Scientist: The target is an IclR family transcriptional regulator from Alphaproteobacteria.

Target sequence: MSLANAAAVLHWLKRDRRDVAVGELSTAMGWPKSSSSRLLKDMARLGLLERDEATRRYRAGLLMLELGRQYSAGEPLLEAADAELQEITRQTGYSTGISMLDGTDIVVLRSRPGTHPLRVVTPPGTRGPAAANSTGRVLLARLPDDEIRRRFTPFPAPPRPNAPGDVADLMARVQKARVLGFDESNDESLAGLCGISVAIGEQSHGLGYAPYIAFSAAQLEPGERRRLAAMLVDMAARLSERFGDVRPAPPLQRRAHG

Starting minibinder: DRRRREERRLLRLLRRLLREFLENLEDGDADATVHFDPSDDGGAKLVFDFTLFDDSTVRFEFDLSDLAAPFRRNGDFKRKLRRRR

Predicted complex (target, then binder):
């Protein structure tokens, strides 16, 4: 339908395109040129897209930028966490950020490049596989086991050998994260990409968020992982107390398995 | 001295990063590019962009300013490093 087609255009632009011409959209979607032209003009009239009058190409409209900035703006938990992470980056030089869980993916909401000469940069909106990232596993740890199993059936192929190879491996890592209060990922989605993550939340908000420290395997000195994990765990404990975070192992999970 | 030790450390980091870059190319799971960019401080940085899952990008940046001792000699050396791209 027309709304579904408009959403399809937005998803297409998100994937590979900064802009699109009518003919390109028509070919890519298999839609008549006249219908494609009307849809793009309507989306531009409504502010979803903007038309460049010189090139007659369409790109995401200013409304999309404004909505993106509003997505999590003014959330006290995120602002408090971001301020803590700013201080962690200042002290350590490592990149920090905050992600959320979306289905089987993580999505970066906040990102701060480190001050170290070698730094990892993950812009807001970056997605990654939740099973193969410490940010994903600390958030999955807040779900009942049966929900985790449901989301990961069938189990996706691991990006790299260090990533969980099946649902049983994933569940073991999630359980470890529950016990420790943090998780680490090393070389799971990309060679050399490492992270340490915790989960934070508040009583009235669903699954919460995963603050993280991201770095290259090349950067880390012995003993530093333990220090970084301790900093994040301490931060999560302070934020949990301040915002009334829910416990990560809900009673339904225990009841379902006995 | 201390400066020479730091330069050797940074070169080791760069070698490991290049190895990681090549490994990611060989795995075929990510498209990857490398290029030079100017840094805001007038130096140069080496940028590795990996396009992952659903066109998401992860970037590794390596700031070359501490390896480029033209800051002590003259600005001409800094310009040469920045203009290689």
């Amino acid at each position: 339908m027309s709304l579904a087609n408009a959403a399809a255009v937005l998803h297409w632009l998100k994937r590979d395109r900064r802009d699109v011409a009518v003919g390109e959209l028509s070919t890519a979607m298999g839609w008549p040129k006249s219908s494609s032209s009307r849809l793009l003009k309507d989306m531009a009239r409504l502010g979803l897209l903007e038309r460049d009058e010189a090139t007659r190409r369409y790109r995401a409209g200013l409304l999309m930028l404004e909505l993106g900035r509003q997505y999590s703006a003014g959330e006290p938990l995120l602002e408090a966490a971001d301020a803590e992470l700013q201080e962690i980056t200042r002290q350590t030089g490592y990149s920090t950020g905050i992600s959320m869980l979306d289905g089987t993916d993580i999505v970066v909401l906040r990102s701060r490049p480190g001050t170290h000469p070698l730094r990892v940069v993950t812009p807001p909106g970056t997605r990654g596989p939740a099973a193969a990232n410490s940010t994903g596993r600390v958030l999955l740890a807040r779900l009942p086991d049966d929900e985790i199993r449901r989301r990961f059936t069938p189990f996706p192929a691991p990006p790299r050998p260090n990533a969980p190879g099946d649902v049983a491996d994933l569940m073991a890592r999630v359980q470890k994260a529950r016990v420790l209060g943090f998780d680490e990922s090393n070389d799971e989605s990309l060679a050399g990409l490492c992270g340490i993550s915790v989960a934070i939340g508040e009583q009235s908000h669903g699954l919460g968020y995963a603050p993280y420290i991201a770095f290259s395997a090349a950067q880390l000195e012995p003993g530093e992982r333990r220090r970084l994990a301790a900093m994040l765990v301490d931060m999560a404990a302070r934020l949990s107390e301040r915002f009334g975070d829910v416990r990560p192992a809900p009673p339904l999970q225990r009841r379902a398995h006995g | 001295d201390r400066r020479r030790r730091e330069e050797r450390r940074l070169l080791r980091l760069l070698r490991r990063l290049l190895r990681e870059f090549l490994e990611n190319l060989e795995d075929g799971d990510a498209d990857a590019t490398v290029h030079f960019d100017p840094s805001d401080d007038g130096g140069a940085k080496l940028v590795f962009d990996f396009t992952l899952f659903d066109d998401s990008t992860v970037r590794f940046e390596f700031d070359l300013s501490d390896l480029a001792a033209p800051f002590r000699r003259n600005g001409d050396f800094k310009r040469k490093l920045r203009r290689r791209r």

All structures and binding outcomes here are computer predictions, not measurements.

The binder's F50, on its second strand, rests against target L190. Would F50L help or hurt the predicted interaction?

Colleague: Neither, really. Leucine still reaches L190, suggesting this hydrophobic contact doesn't need a ring. F50 stays.

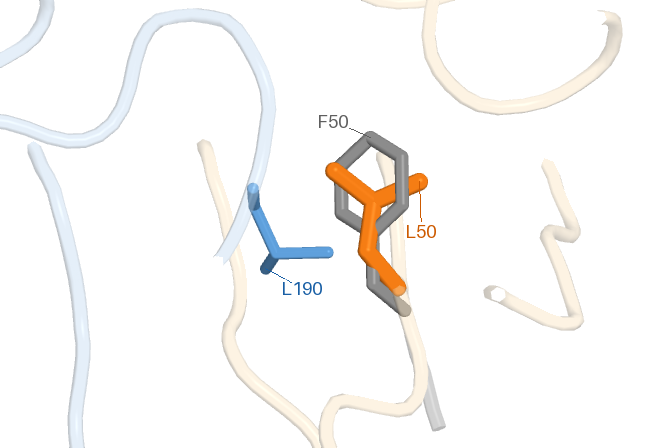
F50L beside target L190, with the old side chain gray, the new one orange and target residues blue. The close-ups each come from a single predicted structure, whose polar contacts are dashed; a bond that most other predictions lack is treated as absent in the text.

Scientist: Binder loop residue D54 only grazes target K14. What's the verdict on D54S?

Colleague: Neutral, with predicted binding unchanged. Serine meets target R127 and hydrogen-bonds to its backbone, but that brings no evident benefit and isn't kept.

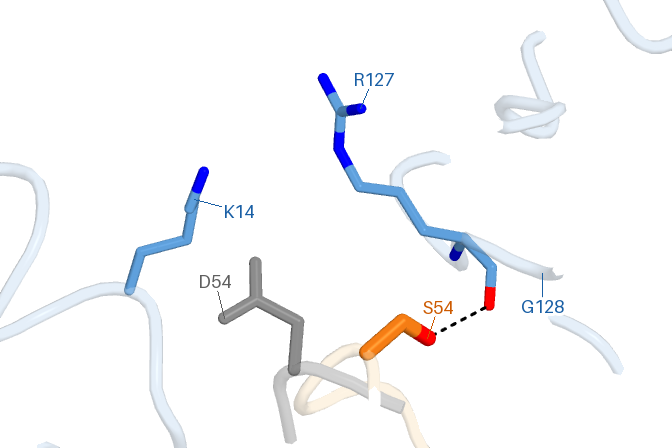
D54S with target K14, R127 and G128.

Scientist: On the binder's third strand, E61 pairs backbones with target R119, forms a salt bridge with it and touches target V121. Is E61N expected to increase affinity?

Colleague: No; a large decrease is expected, and no reliable bound arrangement emerges. Asparagine is shorter and uncharged, so losing the salt bridge is a likely cause.

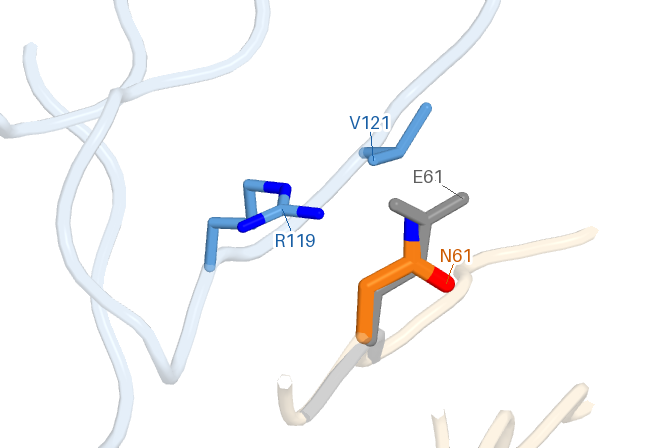
E61N with target R119 and V121.

Scientist: In the binder's loops, D29 brushes target P159, and D54 grazes target K14. What would you expect from D29T/D54N?

Colleague: Stronger binding, probably, making this candidate the current lead. T29 hydrogen-bonds to target R160 and nestles against it and L190, while N54 only skims target R15 and D105. Binder L52 loses touch with L190. Threonine's hydroxyl and methyl plausibly suit that mixed polar and greasy patch, though neither mutation is isolated.

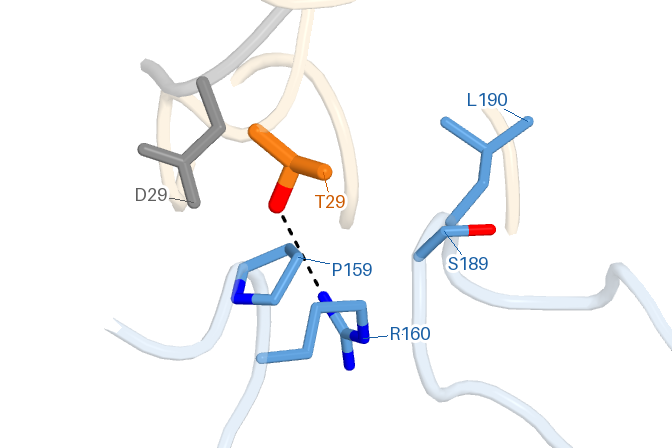
D29T with target P159, R160, S189 and L190.

Scientist: R16, in the binder's first helix, lies against target A218 and hydrogen-bonds to the backbone there and at A217. What happens with R16H?

Colleague: Binding probably stays level. Histidine keeps the A218 contact without those hydrogen bonds, and binder E20 trades its bond to target S216 for contact with A191. Arginine's bonds seem dispensable, but the lead stands.

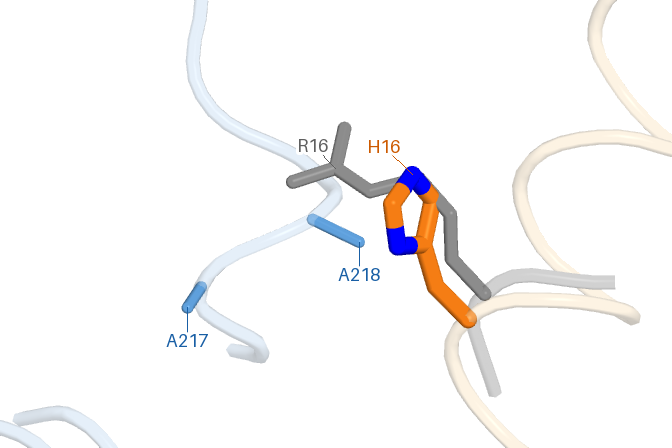
R16H with target A217 and A218.

Scientist: The binder's third-strand F60 sits among target L118, V120, L190, G192, L193 and S216, next to E61 with its salt bridge. Would F60H/E61D help or hurt?

Colleague: Hurt, by the prediction. H60 retains only V120. D61 keeps the backbone pairing but loses the R119 salt bridge and V121 contact, and binder E23 ends up near the like-charged target D187. A more polar ring and a shorter acid could both contribute.

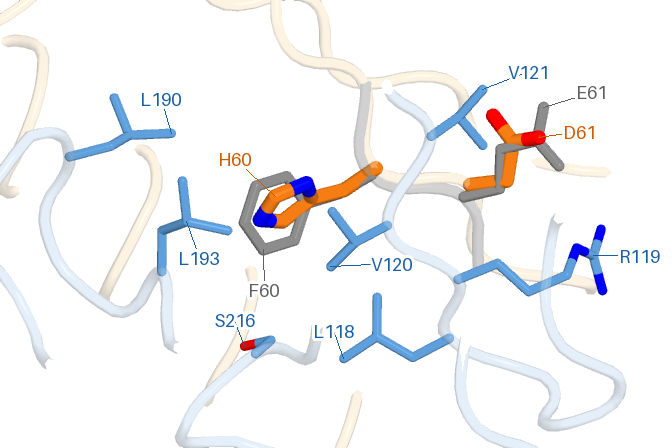
F60H/E61D with target L118, R119, V120, V121, L190, L193 and S216.

Scientist: Binder R59, on the same strand, pairs backbones with target V121 and leans on it. What's the verdict on R59K/E61N, which also replaces the partner of target R119?

Colleague: Unfavourable, with much weaker predicted binding. Both backbone pairings survive, but the accompanying packing and salt bridge vanish, as does binder T29's hydrogen bond to target R160. E61N was very costly alone and may explain most of this.

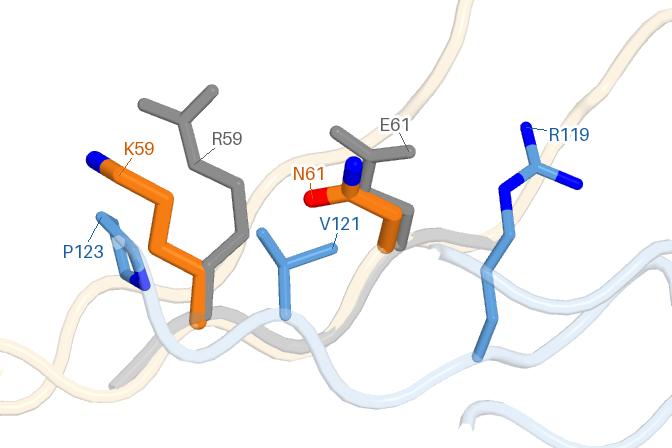
R59K/E61N with target R119, V121 and P123.

Scientist: The binder's helical N24 touches target L190 and A191, hydrogen-bonding to the latter's backbone, while R59 lies on target V121. Is N24W/R59W expected to increase affinity?

Colleague: No; a steep drop is expected, with no dependable complex to inspect. The bulky rings might crowd the interface, but this candidate can't apportion the blame.

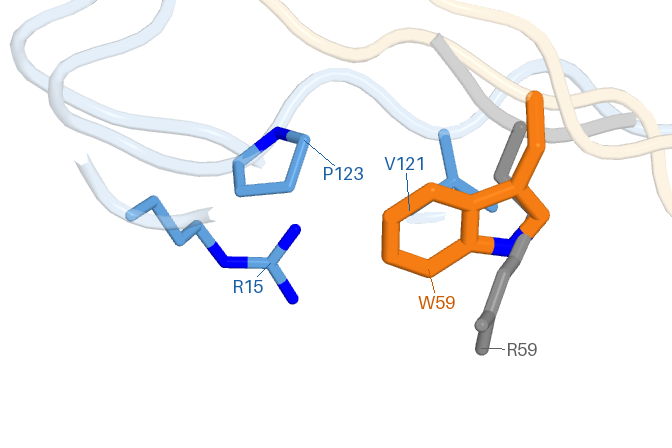
R59W, from N24W/R59W, with target R15, V121 and P123.

Scientist: Also in that binder helix, E20 touches target G192 and hydrogen-bonds to S216 in the current lead. What would you expect from E20F?

Colleague: Expect stronger binding, probably. Phenylalanine spreads across target A191, G192, A217 and A218, while binder F60 gives up G192. Those small residues likely leave room for a ring, whose nonpolar contact outweighs the lost hydrogen bond. E20F joins the lead.

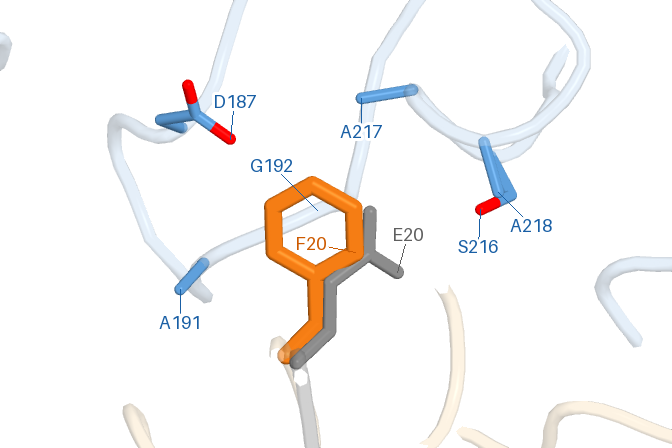
E20F with target D187, A191, G192, S216, A217 and A218.

Scientist: Further along the helix, binder D27 forms a salt bridge with target R160. What happens with D27E?

Colleague: Binding probably holds steady. The longer acid keeps the bridge, although binder T29 loses its hydrogen bond to R160. Either acid seems to serve, and D27 remains.

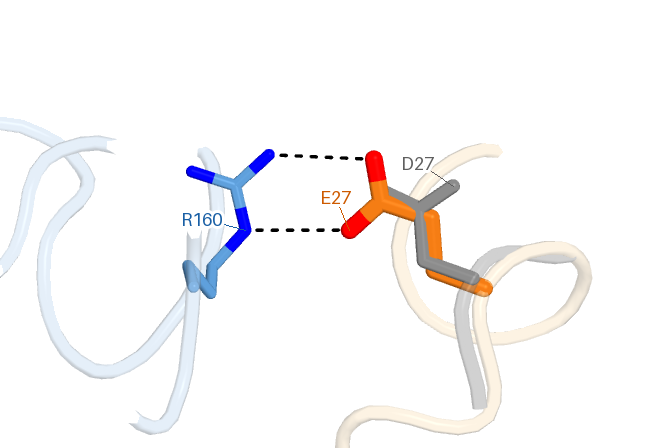
D27E with target R160.

Scientist: Binder R59 pairs with target V121, and F60 now contacts target L118, V120, L190, L193 and S216. Would R59L/F60Q help or hurt?

Colleague: It's predicted to hurt badly, leaving no trustworthy binding mode. Polar glutamine likely suits that largely hydrophobic pocket poorly, echoing the histidine candidate, though neither changed position 60 alone.

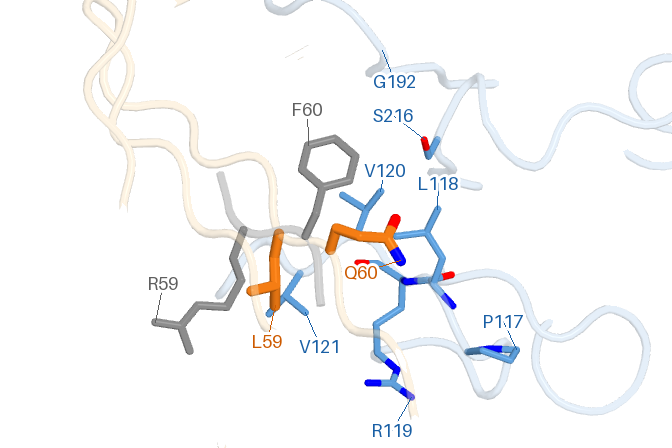
R59L/F60Q laid onto the earlier design's pose, with target P117 through V121, G192 and S216.

Scientist: The binder's helical R9 hardly reaches target H116 and P117, and F50 rests on target L190. What's the verdict on R9M/F50M?

Colleague: Neutral; computed binding is about the same. M9 has no stable target contact, M50 keeps L190, and binder V58 picks up target T122. Position 50 again seems content with another hydrophobic residue. Neither mutation is kept.

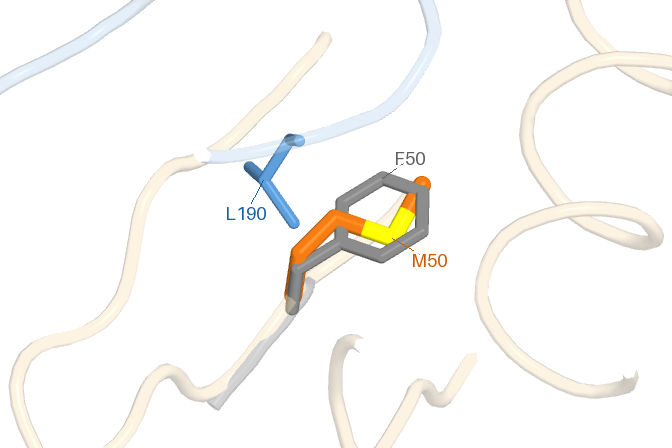
F50M, from R9M/F50M, with target L190.

Scientist: Is R59W alone, replacing the binder's arginine against target V121, expected to increase affinity?

Colleague: No; a decrease is expected. Tryptophan preserves the V121 contacts and adds target P123, and binder S56 and V58 gain target T126 and T122. However, binder D55 loses a salt bridge to target R15, which may outweigh those additions. The milder drop suggests N24W contributed to the earlier pair's result.

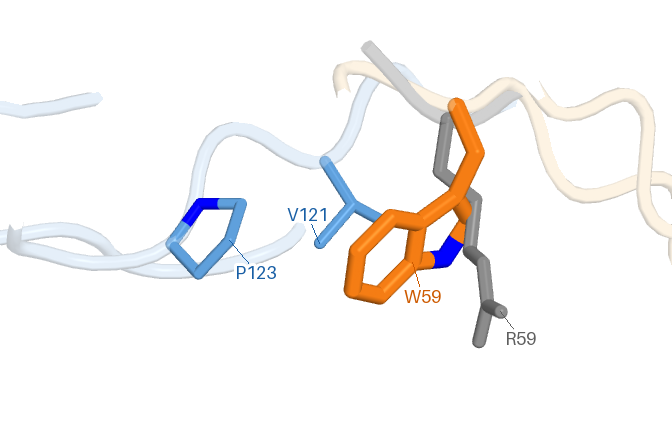
R59W with target V121 and P123.

Scientist: Binder L13, in the first helix, touches target A218, and R59 lies along target V121. What would you expect from L13S/R59V?

Colleague: Weaker binding, likely. S13 hydrogen-bonds to the A218 backbone, V59 keeps the V121 contacts, and binder V58 gains target T122. These contacts don't explain the decline, and either mutation could be responsible.

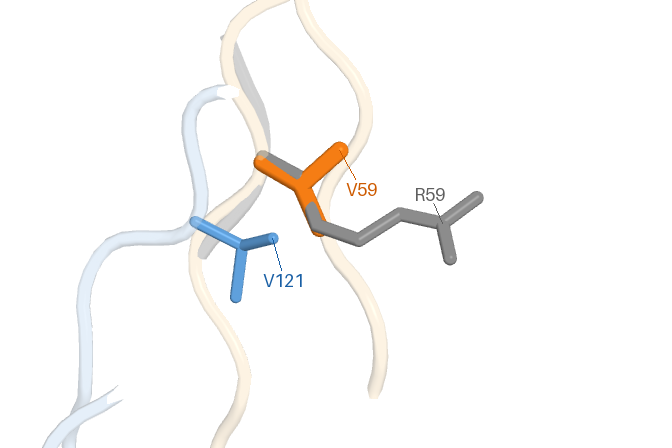
R59V, from L13S/R59V, with target V121.

Scientist: Binder E61 bridges to target R119. Its strand neighbour D63 pairs backbones with target P117, and also bridged to R119 in the starting design. What happens with E61R/D63S?

Colleague: Binding probably deteriorates sharply, and no convincing docked structure appears. Removing both acids and putting a positive charge beside R119 plausibly turns attraction into repulsion.

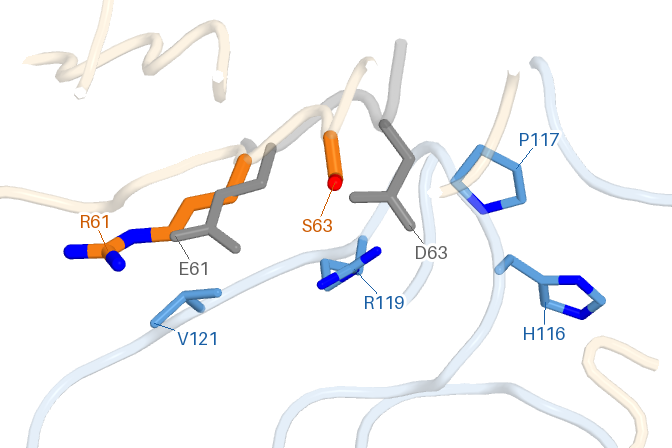
E61R/D63S with target H116, P117, R119 and V121.

Scientist: Binder L13 touches target A218, while third-strand S56 lies against target R127 and hydrogen-bonds to its backbone. Would L13Q/S56D help or hurt?

Colleague: Help, according to the prediction, so this becomes the current lead. Q13 settles against target Q219. D56 keeps the R127 contacts and adds target T126. Glutamine may suit its polar neighbour, and an acid may suit the arginine nearby, although no salt bridge appears. The credit can't be divided.

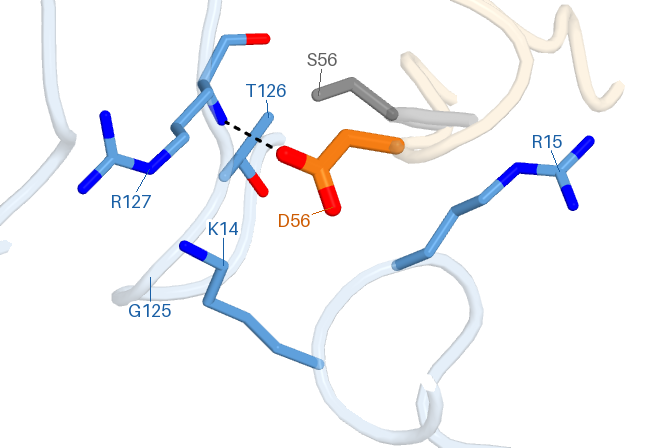
S56D, from L13Q/S56D, with target K14, R15, G125, T126 and R127.

Scientist: In the binder's helix, R16 touches target A218 and hydrogen-bonds to its backbone, and L17 meets target L118. What's the verdict on R16E/L17Q?

Colleague: Neutral, with no real change in predicted binding. E16 still touches A218 without the hydrogen bond. Q17 keeps L118 and bonds to target S216, and binder F62 gains target P117. Gains and losses may cancel, and the lead stays.

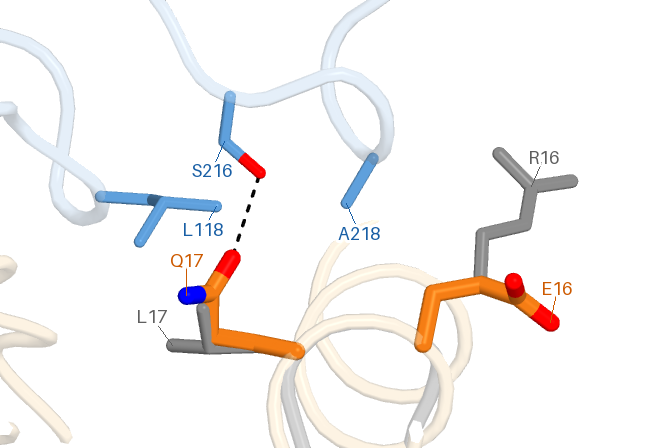
R16E/L17Q with target L118, S216 and A218.

Scientist: Which design comes out best overall?

Colleague: The one carrying L13Q/E20F/D29T/D54N/S56D. It is predicted to bind far better than the start, with a confidently modelled interface.

Final sequence: DRRRREERRLLRQLRRLLRFFLENLEDGTADATVHFDPSDDGGAKLVFDFTLFNDDTVRFEFDLSDLAAPFRRNGDFKRKLRRRR

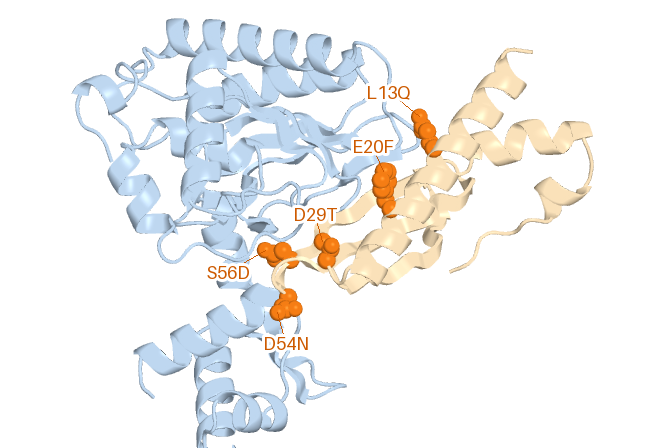
The final complex, with the target pale blue, the binder pale orange and side chains that differ from the start as orange spheres.

Scientist: So what does this target want from a binder?

Colleague: The predictions favour a strand whose positions 59, 61 and 63 pair backbones with target V121, R119 and P117. Along it, they favour glutamate at 61 to reach R119, phenylalanine at 60 for the hydrophobic pocket, and arginine at 59. Every candidate altering those side chains fared worse, though most carried another mutation.

On the binder's helix, they favour phenylalanine at 20 over the target's alanines and glycine, N24 against target A191, and acids at 23 and 27 facing target R160. T29 with N54, and Q13 with D56, are favoured as pairs. Binder position 50 accepts several hydrophobic residues, and 16 tolerates different charges.

They argue against shortening, neutralising or reversing the acid at 61, polar residues at 60, and tryptophan at 59 or, less certainly, 24. Extra contacts alone don't guarantee better predicted binding.